The target is a FAS1 domain-containing protein from Cyanophyceae.

Target sequence: MATIVDIAVNTPGFSTLVTAVKVANLVEALQSPGPFTVFAPNDDAFAKLPDGTITSLVQNPPQLGRILKYHVVAGAYKAADLKRMGTVTSLEGSTIPIHGDNPLEVKNATVLAADIEAENGIIHVIDTVILMGLDPAHSFQDTNIPYKV

Starting minibinder: EKISREEYKAIHKIMATMVAYALIIEDEINKRLDNSKLFSKENVEKLKKYVQKIENGFIDYVYFFLDFVDKRYDR

The predicted pose of the binder on its target:
Amino acid sequence: MATIVDIAVNTPGFSTLVTAVKVANLVEALQSPGPFTVFAPNDDAFAKLPDGTITSLVQNPPQLGRILKYHVVAGAYKAADLKRMGTVTSLEGSTIPIHGDNPLEVKNATVLAADIEAENGIIHVIDTVILMGLDPAHSFQDTNIPYKV
Amino acid sequence: EKISREEYKAIHKIMATMVAYALIIEDEINKRLDNSKLFSKENVEKLKKYVQKIENGFIDYVYFFLDFVDKRYDR
């Protein structure tokens, strides 16, 4: 039986994601029983970011970890489940809107391959890295940033 | 007025590019600080913490912008 991490390690085209998960210290978490749903950018999806982005992200594990957690949802949700729900909440805490139907769209990304089943969850392959939107009213409660009005 | 799917994706790509370059610039600043002969090791570490706070604040404002765009697209 293959976990989400095992599938990513053994499937060509996910080398960047695997490296990112290792650097962010998320391997053990994603090997746990979950279940999890992972929106997995392939290597081409990461390549849409500027040259040097991944190299710089690996030097900043907290930021990398936040972005990666945004791609992970607690629970096993197939594409049909996601469409019915309309939104899901990531492990990062921000919501992910679901759009479209065949192909399903996850925020600004298009699902390239849906419903890949793993021992501990489900993988949906996406064509771009997705980033969270943060509500300023809630996000500045715990920061030292002086830009509140 | 609702933005189109194409515009939504383009805005997200531009904003993701801004986040990427902020991270690349932070990494370059830190490398230059580590190689400097002008500052003590203690002061280099203090300056790196300031750079990190500036970059994290900038990235949060990018995410605030995306929240605004997402809400107008999802309406």
């Amino acid at each position: 039986m293959a976990t989400i991490v095992d599938i990513a390690v053994n499937t060509p085209g996910f080398s960047t994601l695997v490296t990112a998960v290792k650097v962010a210290n998320l391997v053990e978490a994603l090997q746990s029983p979950g279940p999890f749903t992972v929106f997995a950018p392939n290597d081409d999806a990461f390549a849409k970011l500027p040259d040097g982005t991944i190299t710089s992200l690996v030097q900043n594990p907290p930021q990398l970890g936040r972005i990666l957690k945004y791609h992970v949802v607690a629970g096993a949700y197939k594409a049909a489940d996601l469409k019915r729900m309309g939104t899901v909440t990531s492990l990062e805490g921000s919501t992910i809107p679901i759009h479209g139907d065949n192909p399903l769209e996850v925020k600004n990304a298009t699902v390239l391959a849906a419903d890949i089943e793993a021992e501990n969850g489900i993988i949906h392959v996406i064509d771009t890295v997705i980033l969270m939107g943060l509500d300023p009213a809630h996000s500045f409660q715990d920061t030292n940033i002086p830009y509140k009005v | 007025e609702k933005i189109s799917r194409e515009e939504y994706k383009a805005i997200h790509k531009i904003m993701a590019t801004m986040v990427a370059y902020a991270l690349i610039i932070e990494d370059e600043i830190n490398k230059r600080l580590d190689n400097s002969k002008l500052f003590s090791k203690e002061n280099v570490e203090k300056l790196k913490k300031y750079v990190q706070k500036i970059e994290n604040g900038f990235i949060d404002y990018v995410y605030f912008f995306l929240d605004f765009v997402d809400k107008r697209y999802d309406r």

Every structure and outcome here was computed, and none rests on a binding measurement.

The first trial made the change E26Q in the binder's first helix, and the modelled interface deteriorated. E26 had hydrogen-bonded to the target's N60, which glutamine only grazed, perhaps because a neutral amide is a weaker acceptor than a carboxylate. Contacts also shifted along the binder's second helix, where hydrogen bonds to the target's backbone at L134 and Y147 were lost. The starting design remained the parent.

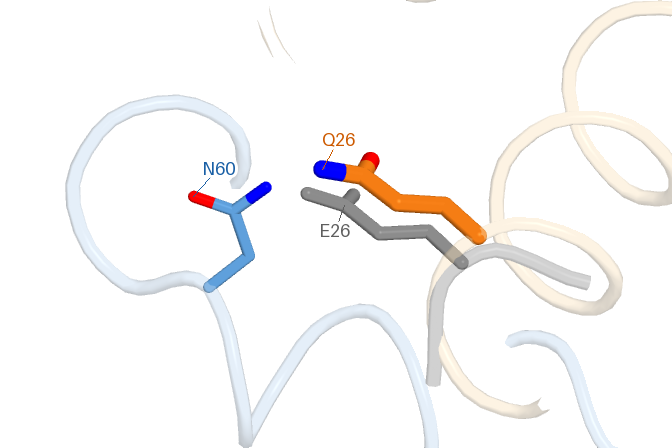
E26Q beside the target's N60, with the old side chain in gray, the new one in orange and target residues in blue. The close-ups each come from a single predicted structure, whose polar contacts are dashed; some don't hold up in repeat predictions, and the text doesn't count them.

With L23N/D27T, the modelled interface deteriorated sharply, leaving no reliable pose. The binder's L23 had packed against the target's L57, N60 and Q63, while D27 only brushed S56 and Q59. Replacing a well-packed leucine with a polar residue seems the likelier cause, though the changes were not tested separately.

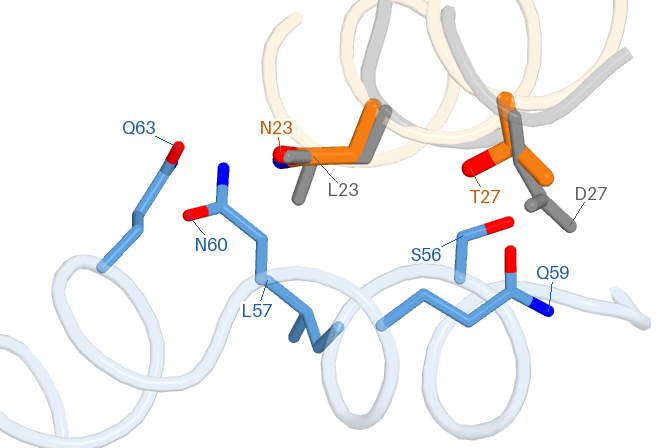
L23N/D27T near the target's S56, L57, Q59, N60 and Q63.

F64H/D74S also brought a severe deterioration, and the binder could not be placed with confidence. Its F64, in the second helix, had rested on the target's L134, P136, S139 and F140, a largely nonpolar patch that may suit histidine poorly. Its D74, in the terminal loop, had packed on the target's P97 and hydrogen-bonded to H99, which serine might be too short to reach.

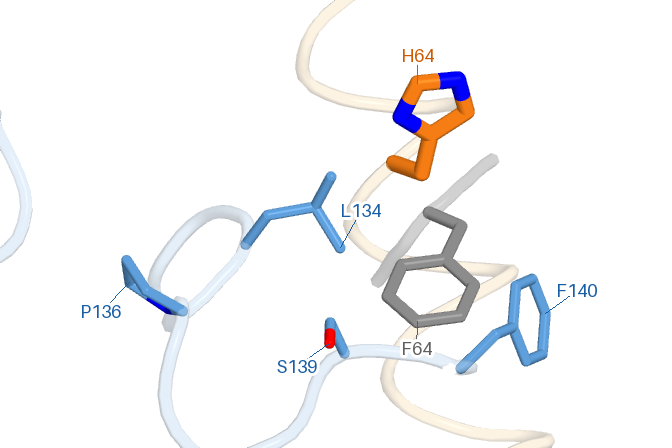
F64H with the target's L134, P136, S139 and F140.

After Y63F, the modelled interface deteriorated so much that no dependable pose emerged. The binder's Y63 had packed against the target's L131, M132 and L134, and its backbone had hydrogen-bonded to that of L134. Phenylalanine keeps both ring and backbone, so the hydroxyl appears to matter, although the contacts do not show why.

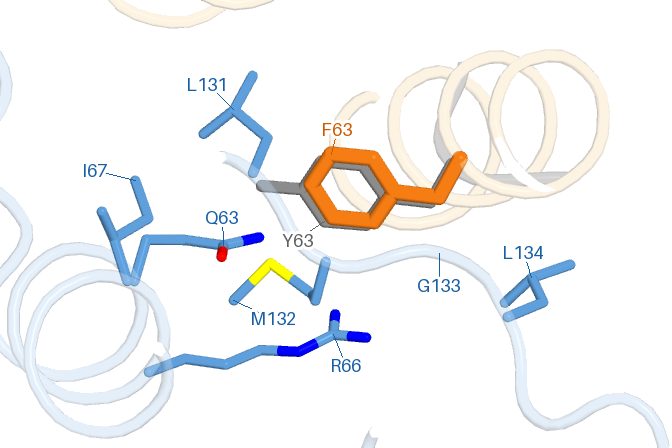
Y63F among the target's Q63, R66, I67 and L131 through L134.

The next trial, I59R, made the modelled interface deteriorate greatly. Isoleucine, in the second helix, had scarcely met the target's Q63. Arginine packed and hydrogen-bonded there, but brought its positive charge close to the target's R66, and the binder's N56 lost its own bond to Q63. Bonds to the target's N60 and E105 went too. Repulsion and rearrangement probably outweighed the new contacts.

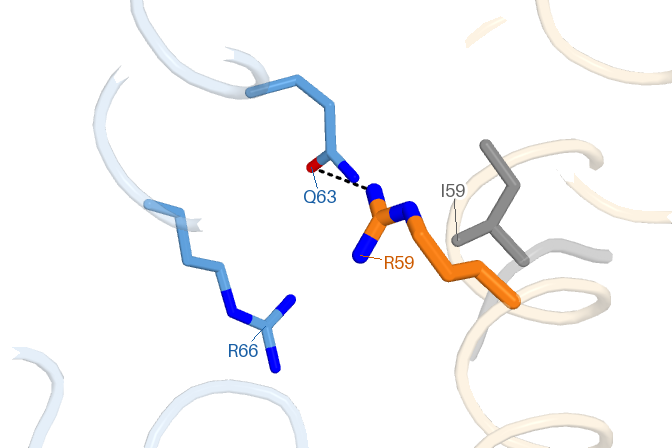
I59R next to the target's Q63 and R66.

D27N/D74E left the modelled interface essentially unchanged, and the parent stayed. Asparagine was as marginal as aspartate beside the target's S56 and Q59. Glutamate at binder position 74 preserved the packing on the target's P97 and the hydrogen bond to H99, suggesting that either acidic side chain could serve there.

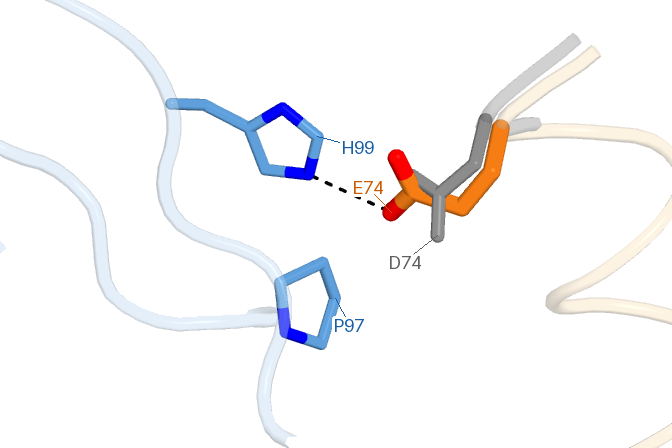
D74E with the target's P97 and H99.

When Y61L was tried, the modelled interface deteriorated. In the second helix, the binder's Y61 had packed on the target's F140 and Y147 and hydrogen-bonded to the backbone of Y147. Leucine made no lasting contact, presumably because it is shorter and has no hydroxyl. The binder's E26 also lost its bond to the target's N60.

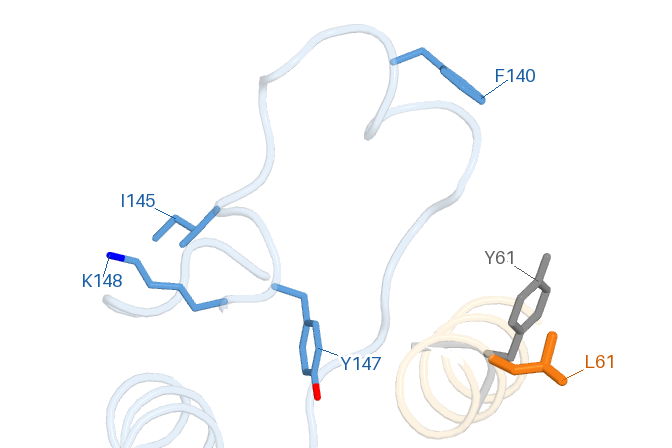
Y61L near the target's F140, I145, Y147 and K148.

The pair H12E/Y73N caused a steep deterioration, with no trustworthy pose. The binder's H12, in the first helix, had lain against the target's K107 and N108, and its Y73, in the terminal loop, against H99. Either the added negative charge or the loss of ring packing could have been responsible.

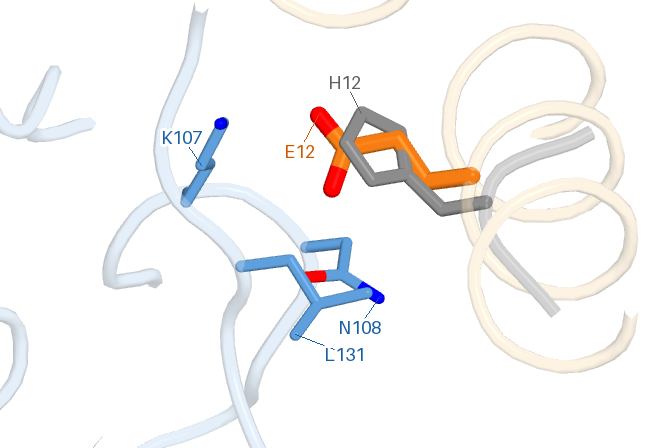
H12E beside the target's K107, N108 and L131.

With H12N, the modelled interface improved, and this design became the parent. Asparagine kept the packing on the target's N108 but gave up that on K107. A compact, neutral amide may fit this polar spot better than a ring. The contacts do not explain the gain, however, since the binder's K9 and Y61 also lost their holds on the target's T110 and Y147, respectively.

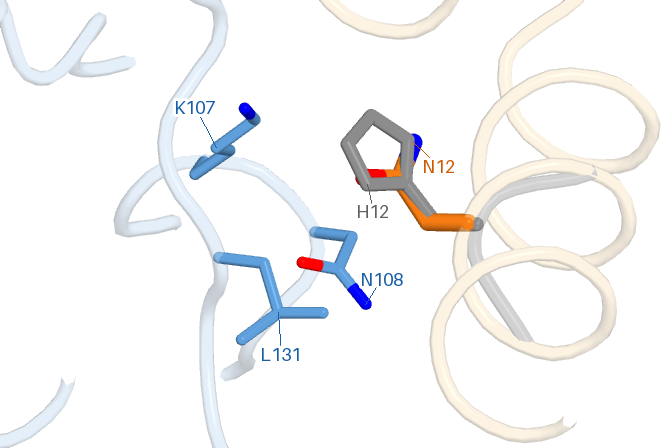
H12N beside the target's K107, N108 and L131.

On this new parent, A16M/E26K made the modelled interface deteriorate. Methionine reached from the first helix to the target's L49, V129 and L131, where alanine had made little contact, but the binder's L23 lost its packing on the target's Q63. Lysine only skimmed the target's Q59 and N60, much as E26 had skimmed N60 in this parent. The larger methionine may have nudged the helix, or the charge reversal may have been costly.

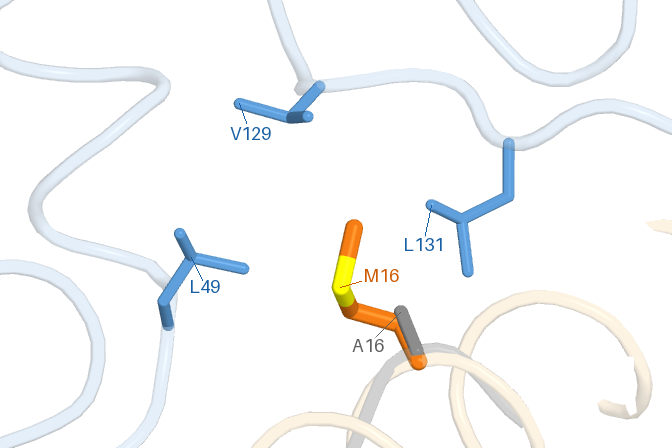
A16M with the target's L49, V129 and L131.

F64V/D70E made no real difference to the modelled interface and was not kept. Valine still packed on the target's L134 and P136, though not F140, so a smaller nonpolar residue seemed tolerable in this pairing. At binder position 70, glutamate traded aspartate's salt bridge with the target's K107 for packing on P97 and a hydrogen bond to H99.

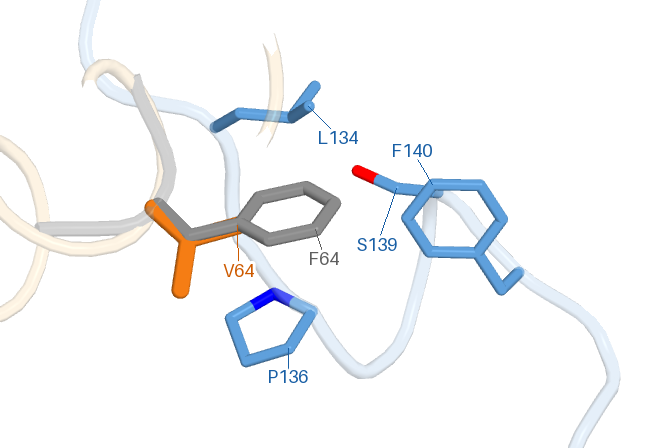
F64V with the target's L134, P136, S139 and F140.

The modelled interface also held level with R5K, so the parent stayed. Near the start of the first helix, lysine reproduced arginine's packing and salt bridge with the target's E105, as might be expected of another long, positive side chain.

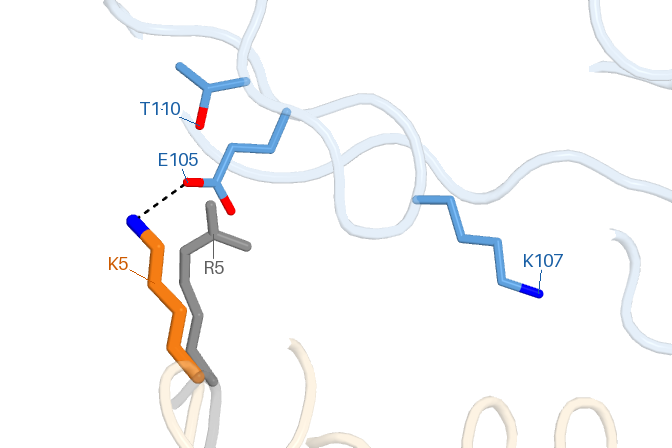
R5K near the target's E105, K107 and T110.

Y8W/D67G improved the modelled interface and was carried forward as the parent. The binder's Y8 had packed on the target's K107 and N108, whereas the broader tryptophan ring covered P97, H99 and K107. In the second helix, glycine gave up most of aspartate's contact with the target's G133 and L134 but removed a negative charge near D135. Meanwhile, the binder's R5 moved from the target's E105 to H99, and its N12 gained a hydrogen bond to K107. Wider packing and reduced repulsion are both plausible causes, and neither change was tested alone.

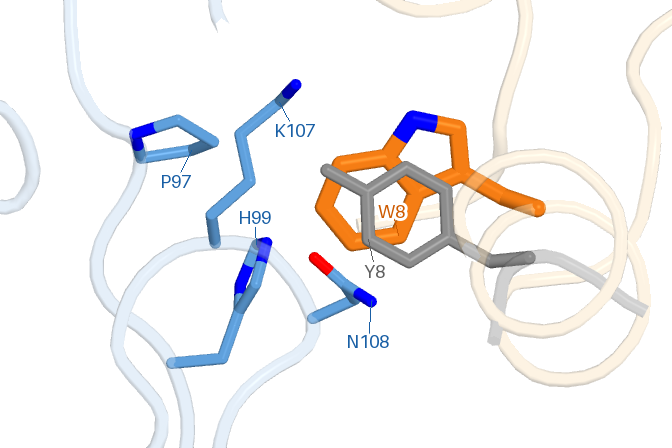
Y8W with the target's P97, H99, K107 and N108.

With A20D/R75Y, the modelled interface deteriorated drastically and no convincing pose remained. The binder's A20, in the first helix, had sat against the target's P50 and T53, where a charge would probably be hard to bury. Its terminal R75 had packed on the target's H99 and hydrogen-bonded to the backbone of G86, an arrangement tyrosine might not reproduce.

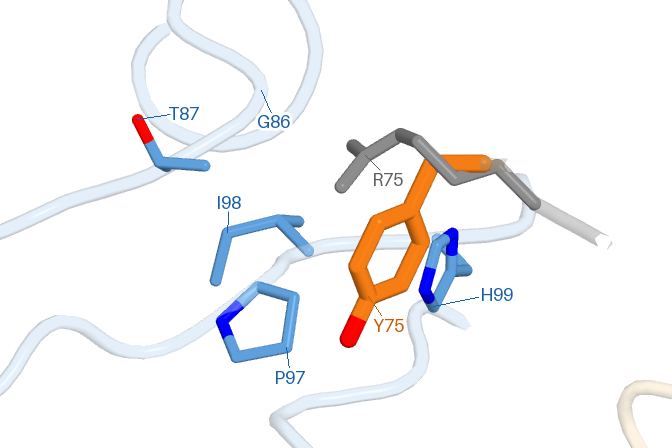
R75Y, laid onto the parent's pose, near the target's G86, T87, P97, I98 and H99.

T17K/V19E likewise produced a large deterioration, and the binder's position became uncertain. Both changes put charges into the first helix. T17 had only a faint contact with the target's P50, but V19 had packed on L131, making a carboxylate against that leucine the more obvious suspect.

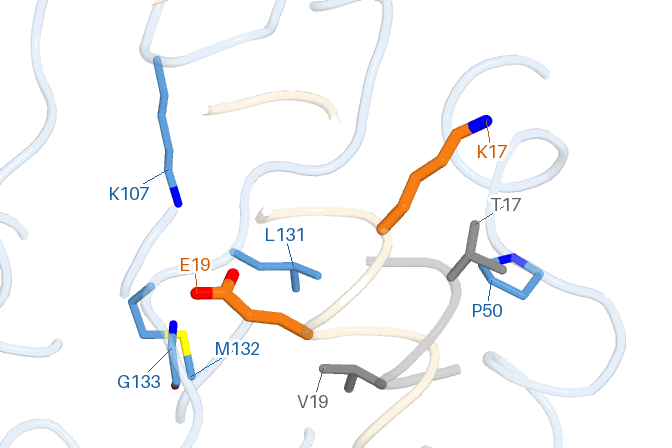
T17K/V19E near the target's P50, K107, L131, M132 and G133.

Under A20G/Y73F, the modelled interface deteriorated heavily. Glycine lost most of alanine's packing on the target's P50 and T53, and may also have loosened the helix. Phenylalanine still lay against the target's H99 but could not make tyrosine's hydrogen bond to it. The binder's W8 also slipped off H99, and its R75 lost the bond to the target's G86. The damage could have come from either change.

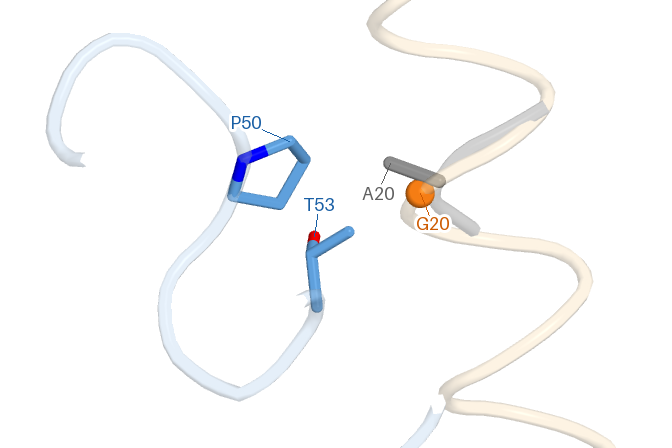
A20G with the target's P50 and T53.

The best design overall carried Y8W/H12N/D67G. Its modelled interface was greatly improved over the start and was predicted with confidence.

Final minibinder: EKISREEWKAINKIMATMVAYALIIEDEINKRLDNSKLFSKENVEKLKKYVQKIENGFIDYVYFFLGFVDKRYDR

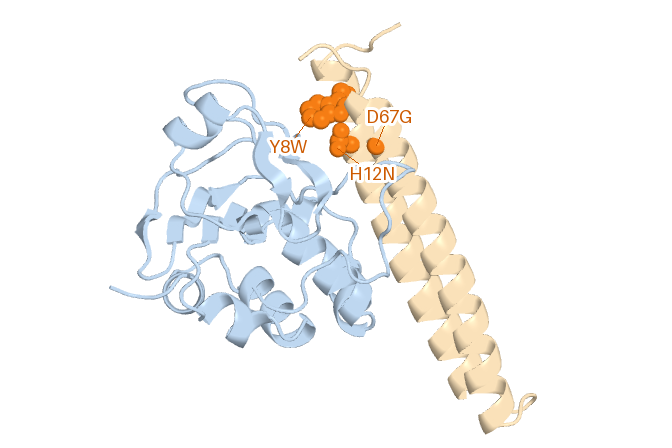
The final complex, with the target in pale blue, the binder in pale orange and side chains that differ from the start as orange spheres.

For this target, the predictions favor a nonpolar face on the binder's first helix: V19 against the target's L131, a small A20 against P50 and T53, and L23 against L57. On the second helix, they favor tyrosine at position 63 beside the target's L131 to L134, a nonpolar residue at 64 on L134 and P136, and tyrosine over leucine at 61.

Around the target's P97, H99, K107 and N108, they favor a mix of rings and hydrogen-bonding groups, supplied by the binder's W8, N12, Y73 and R75. Glutamate is preferred at binder position 26, near the target's N60, and the final model also pairs the binder's K9, D60, D70 and K71 with the target's E105, R66, K107 and D135, respectively.

The predictions argue against removing the hydroxyl of the binder's Y63 or placing arginine at position 59, near the target's R66. More tentatively, because the evidence comes from paired changes, they disfavor polar or charged residues at binder positions 19, 20 and 23, glycine at 20, histidine at 64, loss of the tyrosine at 73, and an acidic residue at 67 beside the target's D135.